# Nanobody substitutions against a SecDF P1 head subdomain protein

The target is a SecDF P1 head subdomain domain-containing protein from Sphingomonadales.

Target sequence: MMIRRALPFLLLLVSTPAHAGASHLLVAGENFVQADILDARAQPELDGTSSIRITFNEAAAKRIAIVTEGLVGKPAHVALDEQPVADPIVREPIRDGVLQLSGAWLLPDAEALAKKISGKDPLPDSLEE

Starting nanobody, numbered sequentially along the chain: QVQLQESGGGLVQAGGSLRLSCTASGRTDNLGAMGWFRQAPGKDREFVAAIFLLRGSTDNAGSVKGRFTISRDNAKNTVYLQMNSLKPEDTAVYYCAARSIFARGDRNQYDYWGQGTQVTVSS

In silico complex, binder last:
């Protein structure tokens, strides 16, 4: 009685890039995914331009604090999907998990960029915390 | 890496109508707005109309307000320019343009351009 053993099937795995359709935010070289971000929103300014406020979750807030501690007096380069967004000068480390970008955007541009950053609409004001 | 393809240009009598279409392909997930510019012979290219893709708000040049309407079909990445009550002064090459979500400041800054379609309005 002979037991036939099945030949091992060699599966060639072709990985596709997993980043298609998902965005990531680089802040001074540190990568933040949309899940790291509680809220992103456009904020109108008195000069008729807009800024963007990004609120990180608790774990990501620790990471942004560490990254910004070494940059006091220097720009923190911000990019979305490798496209430059802003170069804010770090005046003090970001410890509250709030990154404010002053990009002089038109309001609808800032809204679209903020939506891409977080992947969602802004939270109601009472829940953005 | 966005390509824009216009269609719908042609010859039309004054008081008539045309509908222009523009289809975007490629990396369209980073587009913030699409719109139309036009250039008559010997004149600078001028803004006609735009639609902001997130909320669908529109903007029109004063010279075409009430006569031209921009709209879109997001399922096809297509915008339309409905041009009614056409005048000989509307004669121009019409360019579809798309604005990146990364654009800054100037409302007339558009990053991607079609080849243009001729609109000729005869009297």
């Amino acid at each position: 009685m002979m037991i036939r053993r099945a030949l091992p099937f060699l599966l060639l795995l072709v990985s596709t890039p997993a980043h298609a359709g998902a965005s990531h935010l680089l802040v001074a070289g540190e990568n933040f995914v949309q899940a790291d971000i509680l809220d992103a929103r456009a904020q109108p300014e008195l000069d008729g331009t807009s800024s963007i406020r990004i609120t990180f979750n608790e774990a990501a807030a620790k990471r942004i604090a560490i990254v910004t501690e070494g940059l006091v007096g220097k720009p923190a380069h911000v990019a979305l999907d490798e496209q430059p967004v802003a170069d804010p000068i770090v005046r003090e480390p970001i410890r509250d998990g709030v990154l404010q970008l002053s990009g002089a955007w038109l309001l609808p541009d800032a809204e679209a960029l903020a939506k891409k950053i977080s992947g969602k609409d802004p939270l109601p004001d009472s829940l953005e915390e | 890496q966005v390509q824009l393809q216009e269609s719908g240009g042609g010859l039309v009598q004054a008081g008539g109508s045309l509908r222009l279409s523009c289809t975007a392909s490629g990396r369209t997930d980073n587009l913030g707005a699409m719109g139309w510019f036009r250039q008559a012979p010997g004149k600078d290219r001028e803004f006609v109309a735009a639609i902001f893709l997130l909320r669908g708000s529109t903007d029109n040049a004063g010279s075409v307000k009430g006569r031209f309407t921009i709209s879109r079909d997001n399922a096809k990445n297509t915008v339309y320019l409905q041009m009614n009550s056409l005048k000989p002064e509307d004669t121009a090459v019409y360019y579809c343009a798309a604005r990146s979500i990364f654009a800054r400041g100037d409302r007339n800054q558009y990053d991607y351009w079609g080849q243009g379609t001729q609109v000729t309005v005869s009297s």

Every structure and binding outcome here comes from computation, and none has been measured.

## 1. F102V

The starting design serves as the reference. Its Phe102, in CDR3, rests against the target's strand residues Leu80, Gln83 and Val85 and helix residue Leu113. The predicted effect of F102V on binding is a large reduction.

No reliable bound arrangement emerges for this variant. Valine is hydrophobic but much shorter than phenylalanine, so it probably cannot bridge strand and helix. The reference keeps Phe102.

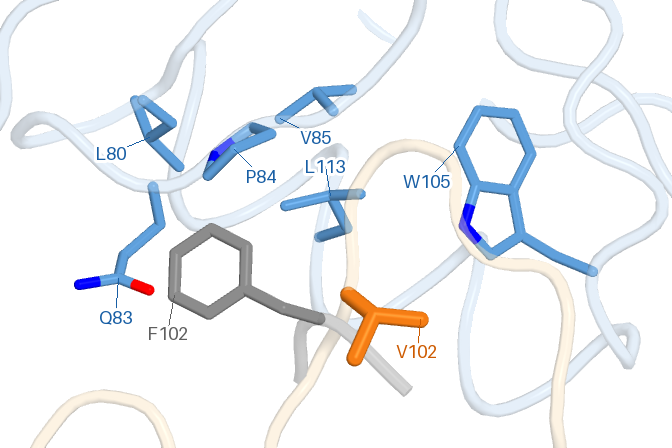
F102V laid onto the reference pose, with the old side chain in gray, the new one in orange, and target residues including Leu80, Gln83, Val85 and Leu113 in blue. The close-ups each come from a single predicted structure, whose polar contacts are dashed; the text counts only contacts that most of the models share.

## 2. R107S

The binder's Arg107, also in CDR3, only grazes target Leu106. With R107S, predicted binding deteriorates.

Serine actually sits more snugly against Leu106, so the contacts do not explain the loss. Arginine may contribute through its charge or by shaping the loop, and it stays.

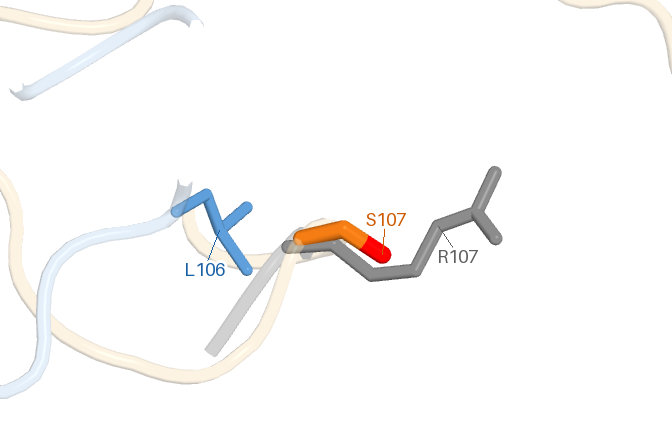
R107S beside target Leu106.

## 3. L54S

In CDR2, the binder's Leu54 lies against Glu111 and Lys115 of the target helix. Here L54S lowers predicted binding.

Serine touches target Ala112 and forms a backbone hydrogen bond with Lys115, but gives up leucine's packing. Covering the carbon-rich stems of Glu111 and Lys115 seems to be worth more than these new contacts. Leucine is retained.

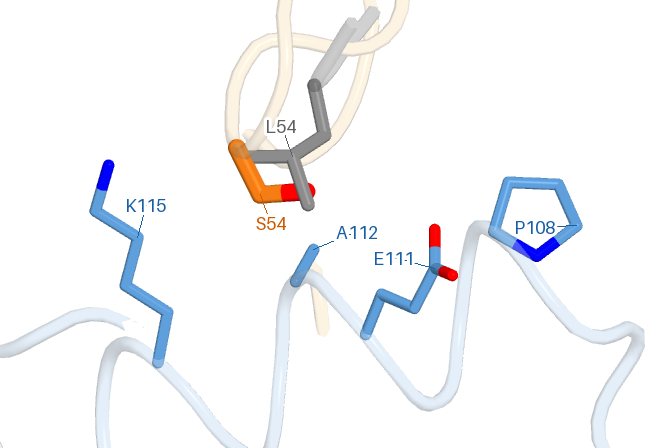
L54S with target Pro108, Glu111, Ala112 and Lys115.

## 4. R104E

The binder's Arg104, in CDR3, hydrogen-bonds to the backbone of target Val85 and Gly103 and packs against Gly103 and Trp105. With R104E, binding is predicted to suffer.

Glutamate touches only target Ala104. Elsewhere, binder Phe52 picks up target Leu106 and binder Leu54 picks up Ala112, while binder Arg55 loses its packing on Glu111. Arginine can donate hydrogen bonds to backbone carbonyls and a charged glutamate cannot, which likely explains the decline. Arg104 stays.

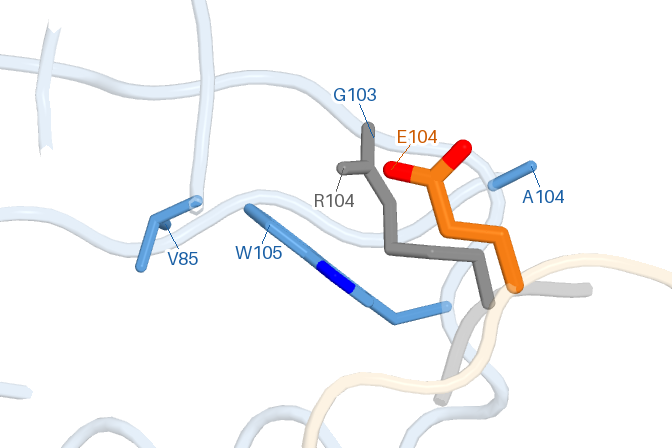
R104E with target Val85, Gly103, Ala104 and Trp105.

## 5. R99Y

Arg99 of the binder's CDR3 forms a salt bridge with Asp109 on the target helix. In the prediction, R99Y seems to strongly disfavor complex formation.

The variant has no dependable docked structure. Tyrosine is uncharged and puts a rigid ring in place of a flexible chain, so either the missing charge pair or a poor fit could be responsible. The substitution is dropped.

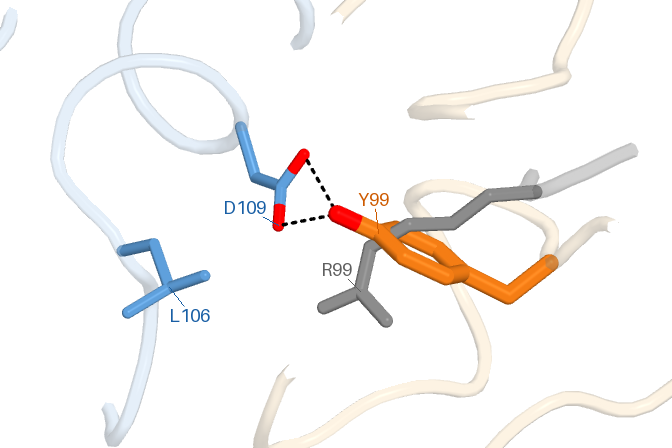
R99Y near target Leu106 and Asp109.

## 6. R104L

This variant replaces the binder arginine that bonds to the target backbone at Val85 and Gly103 and leans on Trp105. R104L may render the binder less potent than the reference, according to the prediction.

Leucine merely brushes target Ala104 and Trp105, and a new contact between binder Leu54 and target Ala112 does not compensate. Since a neutral residue loses ground as glutamate did, the shared problem is probably the loss of arginine's reach and hydrogen bonds. Arg104 is kept.

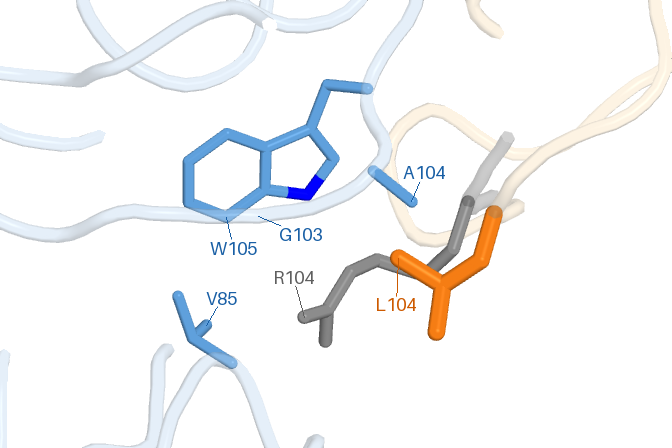
R104L with target Val85, Gly103, Ala104 and Trp105.

## 7. R55L

The binder's Arg55, in CDR2, both packs against target Glu111 and forms a salt bridge with it. The effect of R55L on predicted binding, judged against the reference, is a steep reduction.

The complex cannot be modelled with confidence. Leucine offers a nonpolar surface but no partner for the carboxylate, which suggests that the charge pair matters here. Arg55 remains.

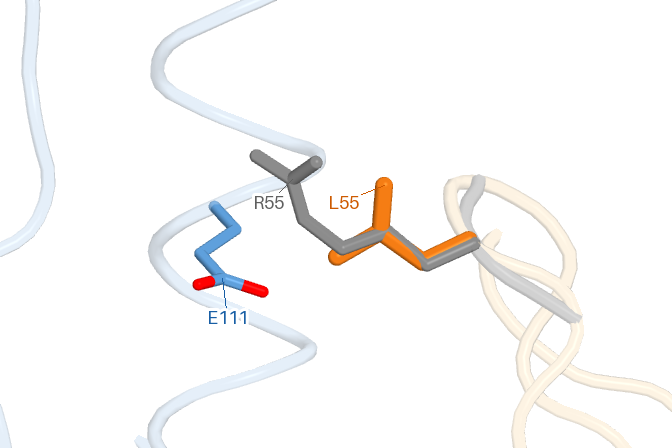
R55L laid onto the reference pose, beside target Glu111.

## 8. F52Y

Phe52 in the binder's CDR2 rests on Pro108 of the target helix. With F52Y, predicted binding improves, and this variant becomes the reference.

Tyrosine rests on the same proline, preserving a favorable pairing of an aromatic ring with a proline ring. Its hydroxyl may suit a partly exposed position, but no new contact appears to account for the gain.

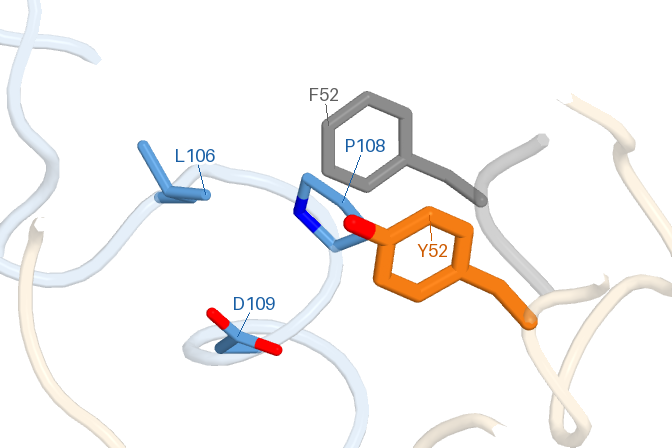
F52Y with target Leu106, Pro108 and Asp109.

## 9. F102S

The binder's Phe102 spans target Leu80, Gln83, Val85 and Leu113. Here F102S sharply lowers predicted binding relative to the reference, which now carries Tyr52.

As with valine, no trustworthy pose is found. Serine is both small and polar, and would likely leave this mostly hydrophobic patch uncovered. Phenylalanine stays.

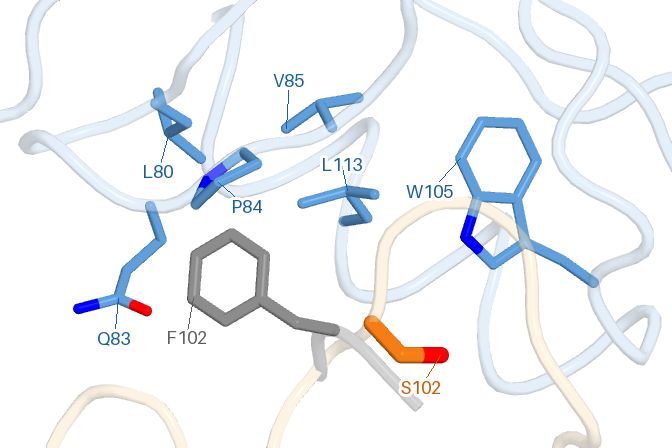
F102S laid onto the reference pose, with target residues including Leu80, Gln83, Val85 and Leu113.

## 10. Y52K

The ring of binder Tyr52 lies against target Pro108. With Y52K, binding is expected to suffer badly.

The binder's placement on the target becomes uncertain. Although target Asp109 is nearby, a positive charge seems to be no substitute for the flat face that phenylalanine and tyrosine both offer the proline. Tyr52 is retained.

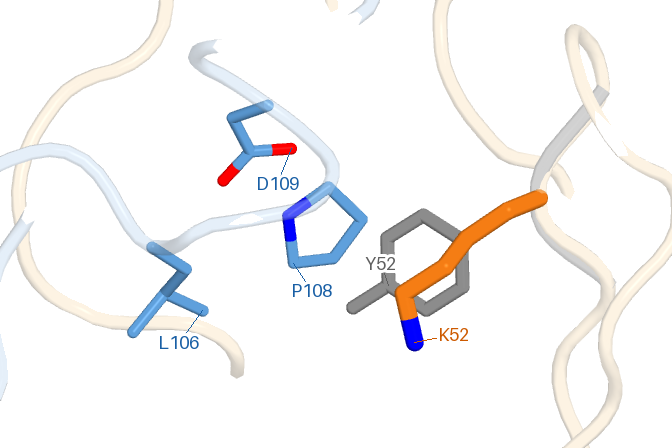
Y52K laid onto the reference pose, with target Leu106, Pro108 and Asp109.

## 11. R107F

Binder Arg107 makes only glancing contact with target Leu106. Relative to the reference, R107F appears to disfavor the modelled complex.

Phenylalanine makes equally little contact, so the loss again has no clear structural explanation. A small polar residue and a large aromatic one both fall short of arginine, suggesting an indirect role for it. Arg107 stays.

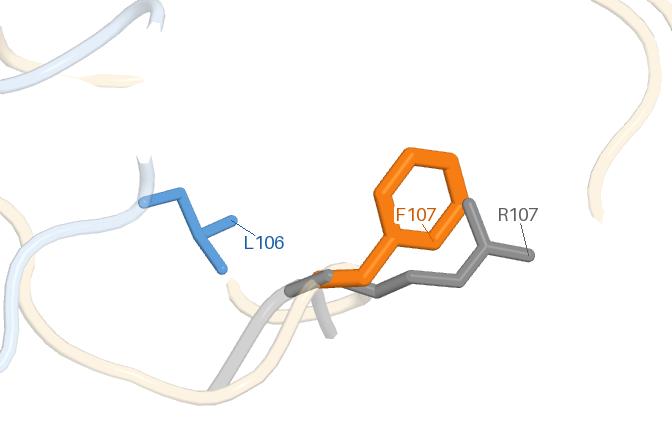
R107F beside target Leu106.

## 12. L54Y

In the current reference, binder Leu54 packs only against target Glu111. The prediction is that L54Y may render the binder more potent at binding the target.

Tyrosine lies across Glu111, Ala112 and Lys115 on the target helix and hydrogen-bonds to Asp121 in a nearby loop. Taken with the serine result, this suggests that the site rewards a side chain large enough to cover the helix, with a polar tip as a likely bonus. Tyr54 joins Tyr52 in the new reference.

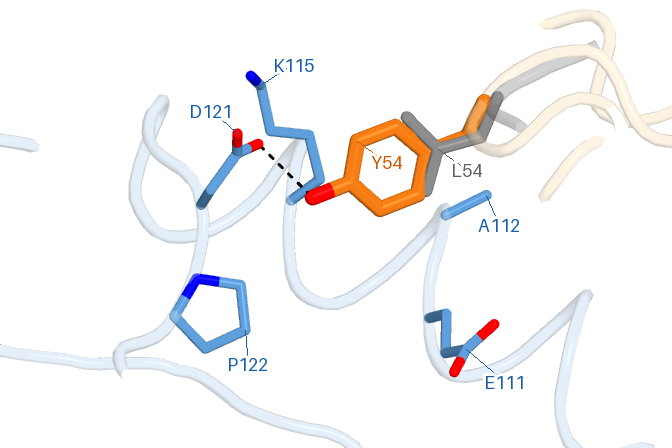
L54Y with target Glu111, Ala112, Lys115, Asp121 and Pro122.

## 13. N30Y

Asn30, in the binder's CDR1, hydrogen-bonds to Lys116 on the target helix. The computed effect of N30Y on binding is an improvement.

Tyrosine packs against target Lys116 and Asp81 and hydrogen-bonds to Asp81. The asparagine's bond to Lys116 is gone, and neighboring binder Asp29 loses its backbone hydrogen bond to that lysine while keeping its salt bridge. The added packing and the reach to a target loop apparently outweigh these losses. Tyr30 is carried into the reference.

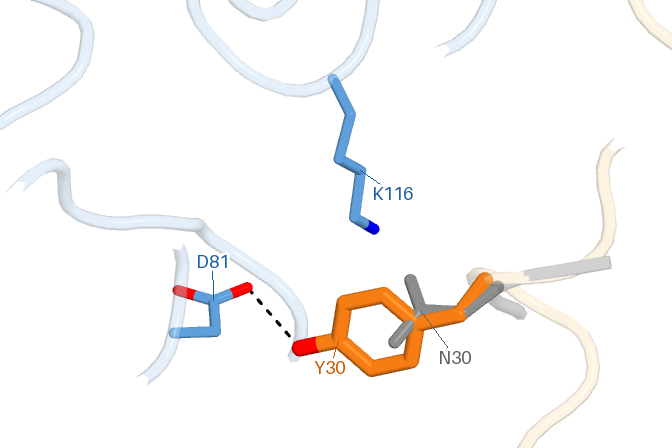
N30Y with target Asp81 and Lys116.

## 14. F102I

Binder Phe102 still contacts target Leu80, Gln83, Val85 and Leu113. With F102I, predicted binding deteriorates greatly.

Isoleucine keeps only the Gln83 contact and loses all three hydrophobic partners. Binder Arg99 gains some packing on target Asp109, which does not make up for them. Alongside valine and serine, this implies that the patch needs the size and shape of the ring as well as its hydrophobicity. Phe102 is kept.

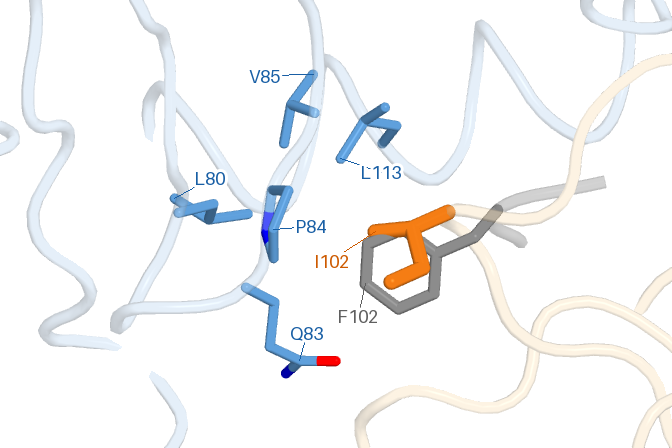
F102I with target Leu80, Gln83, Pro84, Val85 and Leu113.

## 15. R99I

The binder's Arg99 pairs its positive charge with target Asp109. Here R99I lowers predicted binding by a wide margin.

No convincing complex is obtained. Isoleucine and tyrosine differ in shape but both lack the charge, making the lost salt bridge the likeliest common cause. The reference is unchanged.

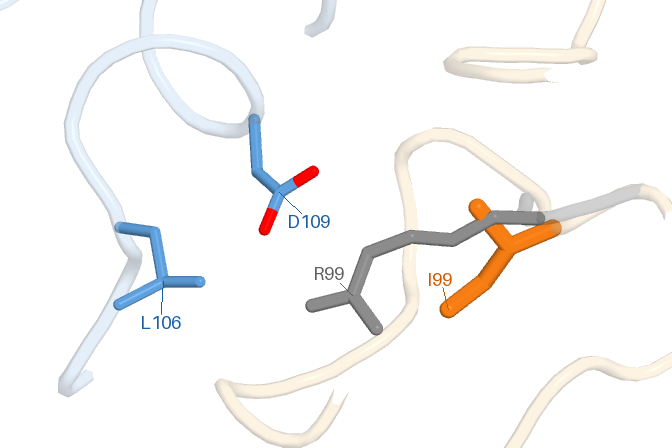
R99I laid onto the reference pose, near target Leu106 and Asp109.

## The resulting design

The best design is variant 13, which carries F52Y, L54Y and N30Y. It is predicted to bind far better than the starting nanobody, and its interface is modelled with confidence.

Final sequence: QVQLQESGGGLVQAGGSLRLSCTASGRTDYLGAMGWFRQAPGKDREFVAAIYLYRGSTDNAGSVKGRFTISRDNAKNTVYLQMNSLKPEDTAVYYCAARSIFARGDRNQYDYWGQGTQVTVSS

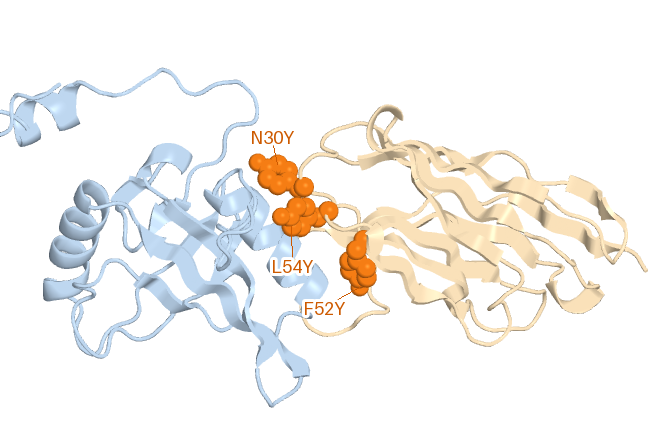
The whole final complex, with the target in pale blue, the binder in pale orange, and the side chains that differ from the start as orange spheres.

## What this target wants from a binder

The predictions favor a binder that follows the target helix from Pro108 to Lys116 and reaches across to the adjacent strand. The main supports appear to be binder Phe102, on the patch around target Leu80, Val85 and Leu113, and binder Arg55 and Arg99, paired with target Glu111 and Asp109 respectively. Binder Arg104 adds a long hydrogen-bond donor for the target backbone at Val85 and Gly103.

Tyrosine is favored at three binder positions: 52 against target Pro108, 54 across the helix toward Asp121, and 30 between Lys116 and Asp81. The final model also shows binder Asp29 paired with target Lys116, binder Ile101 against Ala112, Leu113 and Lys116, and binder Gly105 bonded backbone to backbone with target Ala104, although none of these positions was varied.

The predictions argue against smaller side chains at binder position 102, uncharged ones at 55 or 99, lysine at 52, serine at 54, and glutamate or leucine at 104. They also favor keeping binder Arg107, even though it makes so little contact with the target.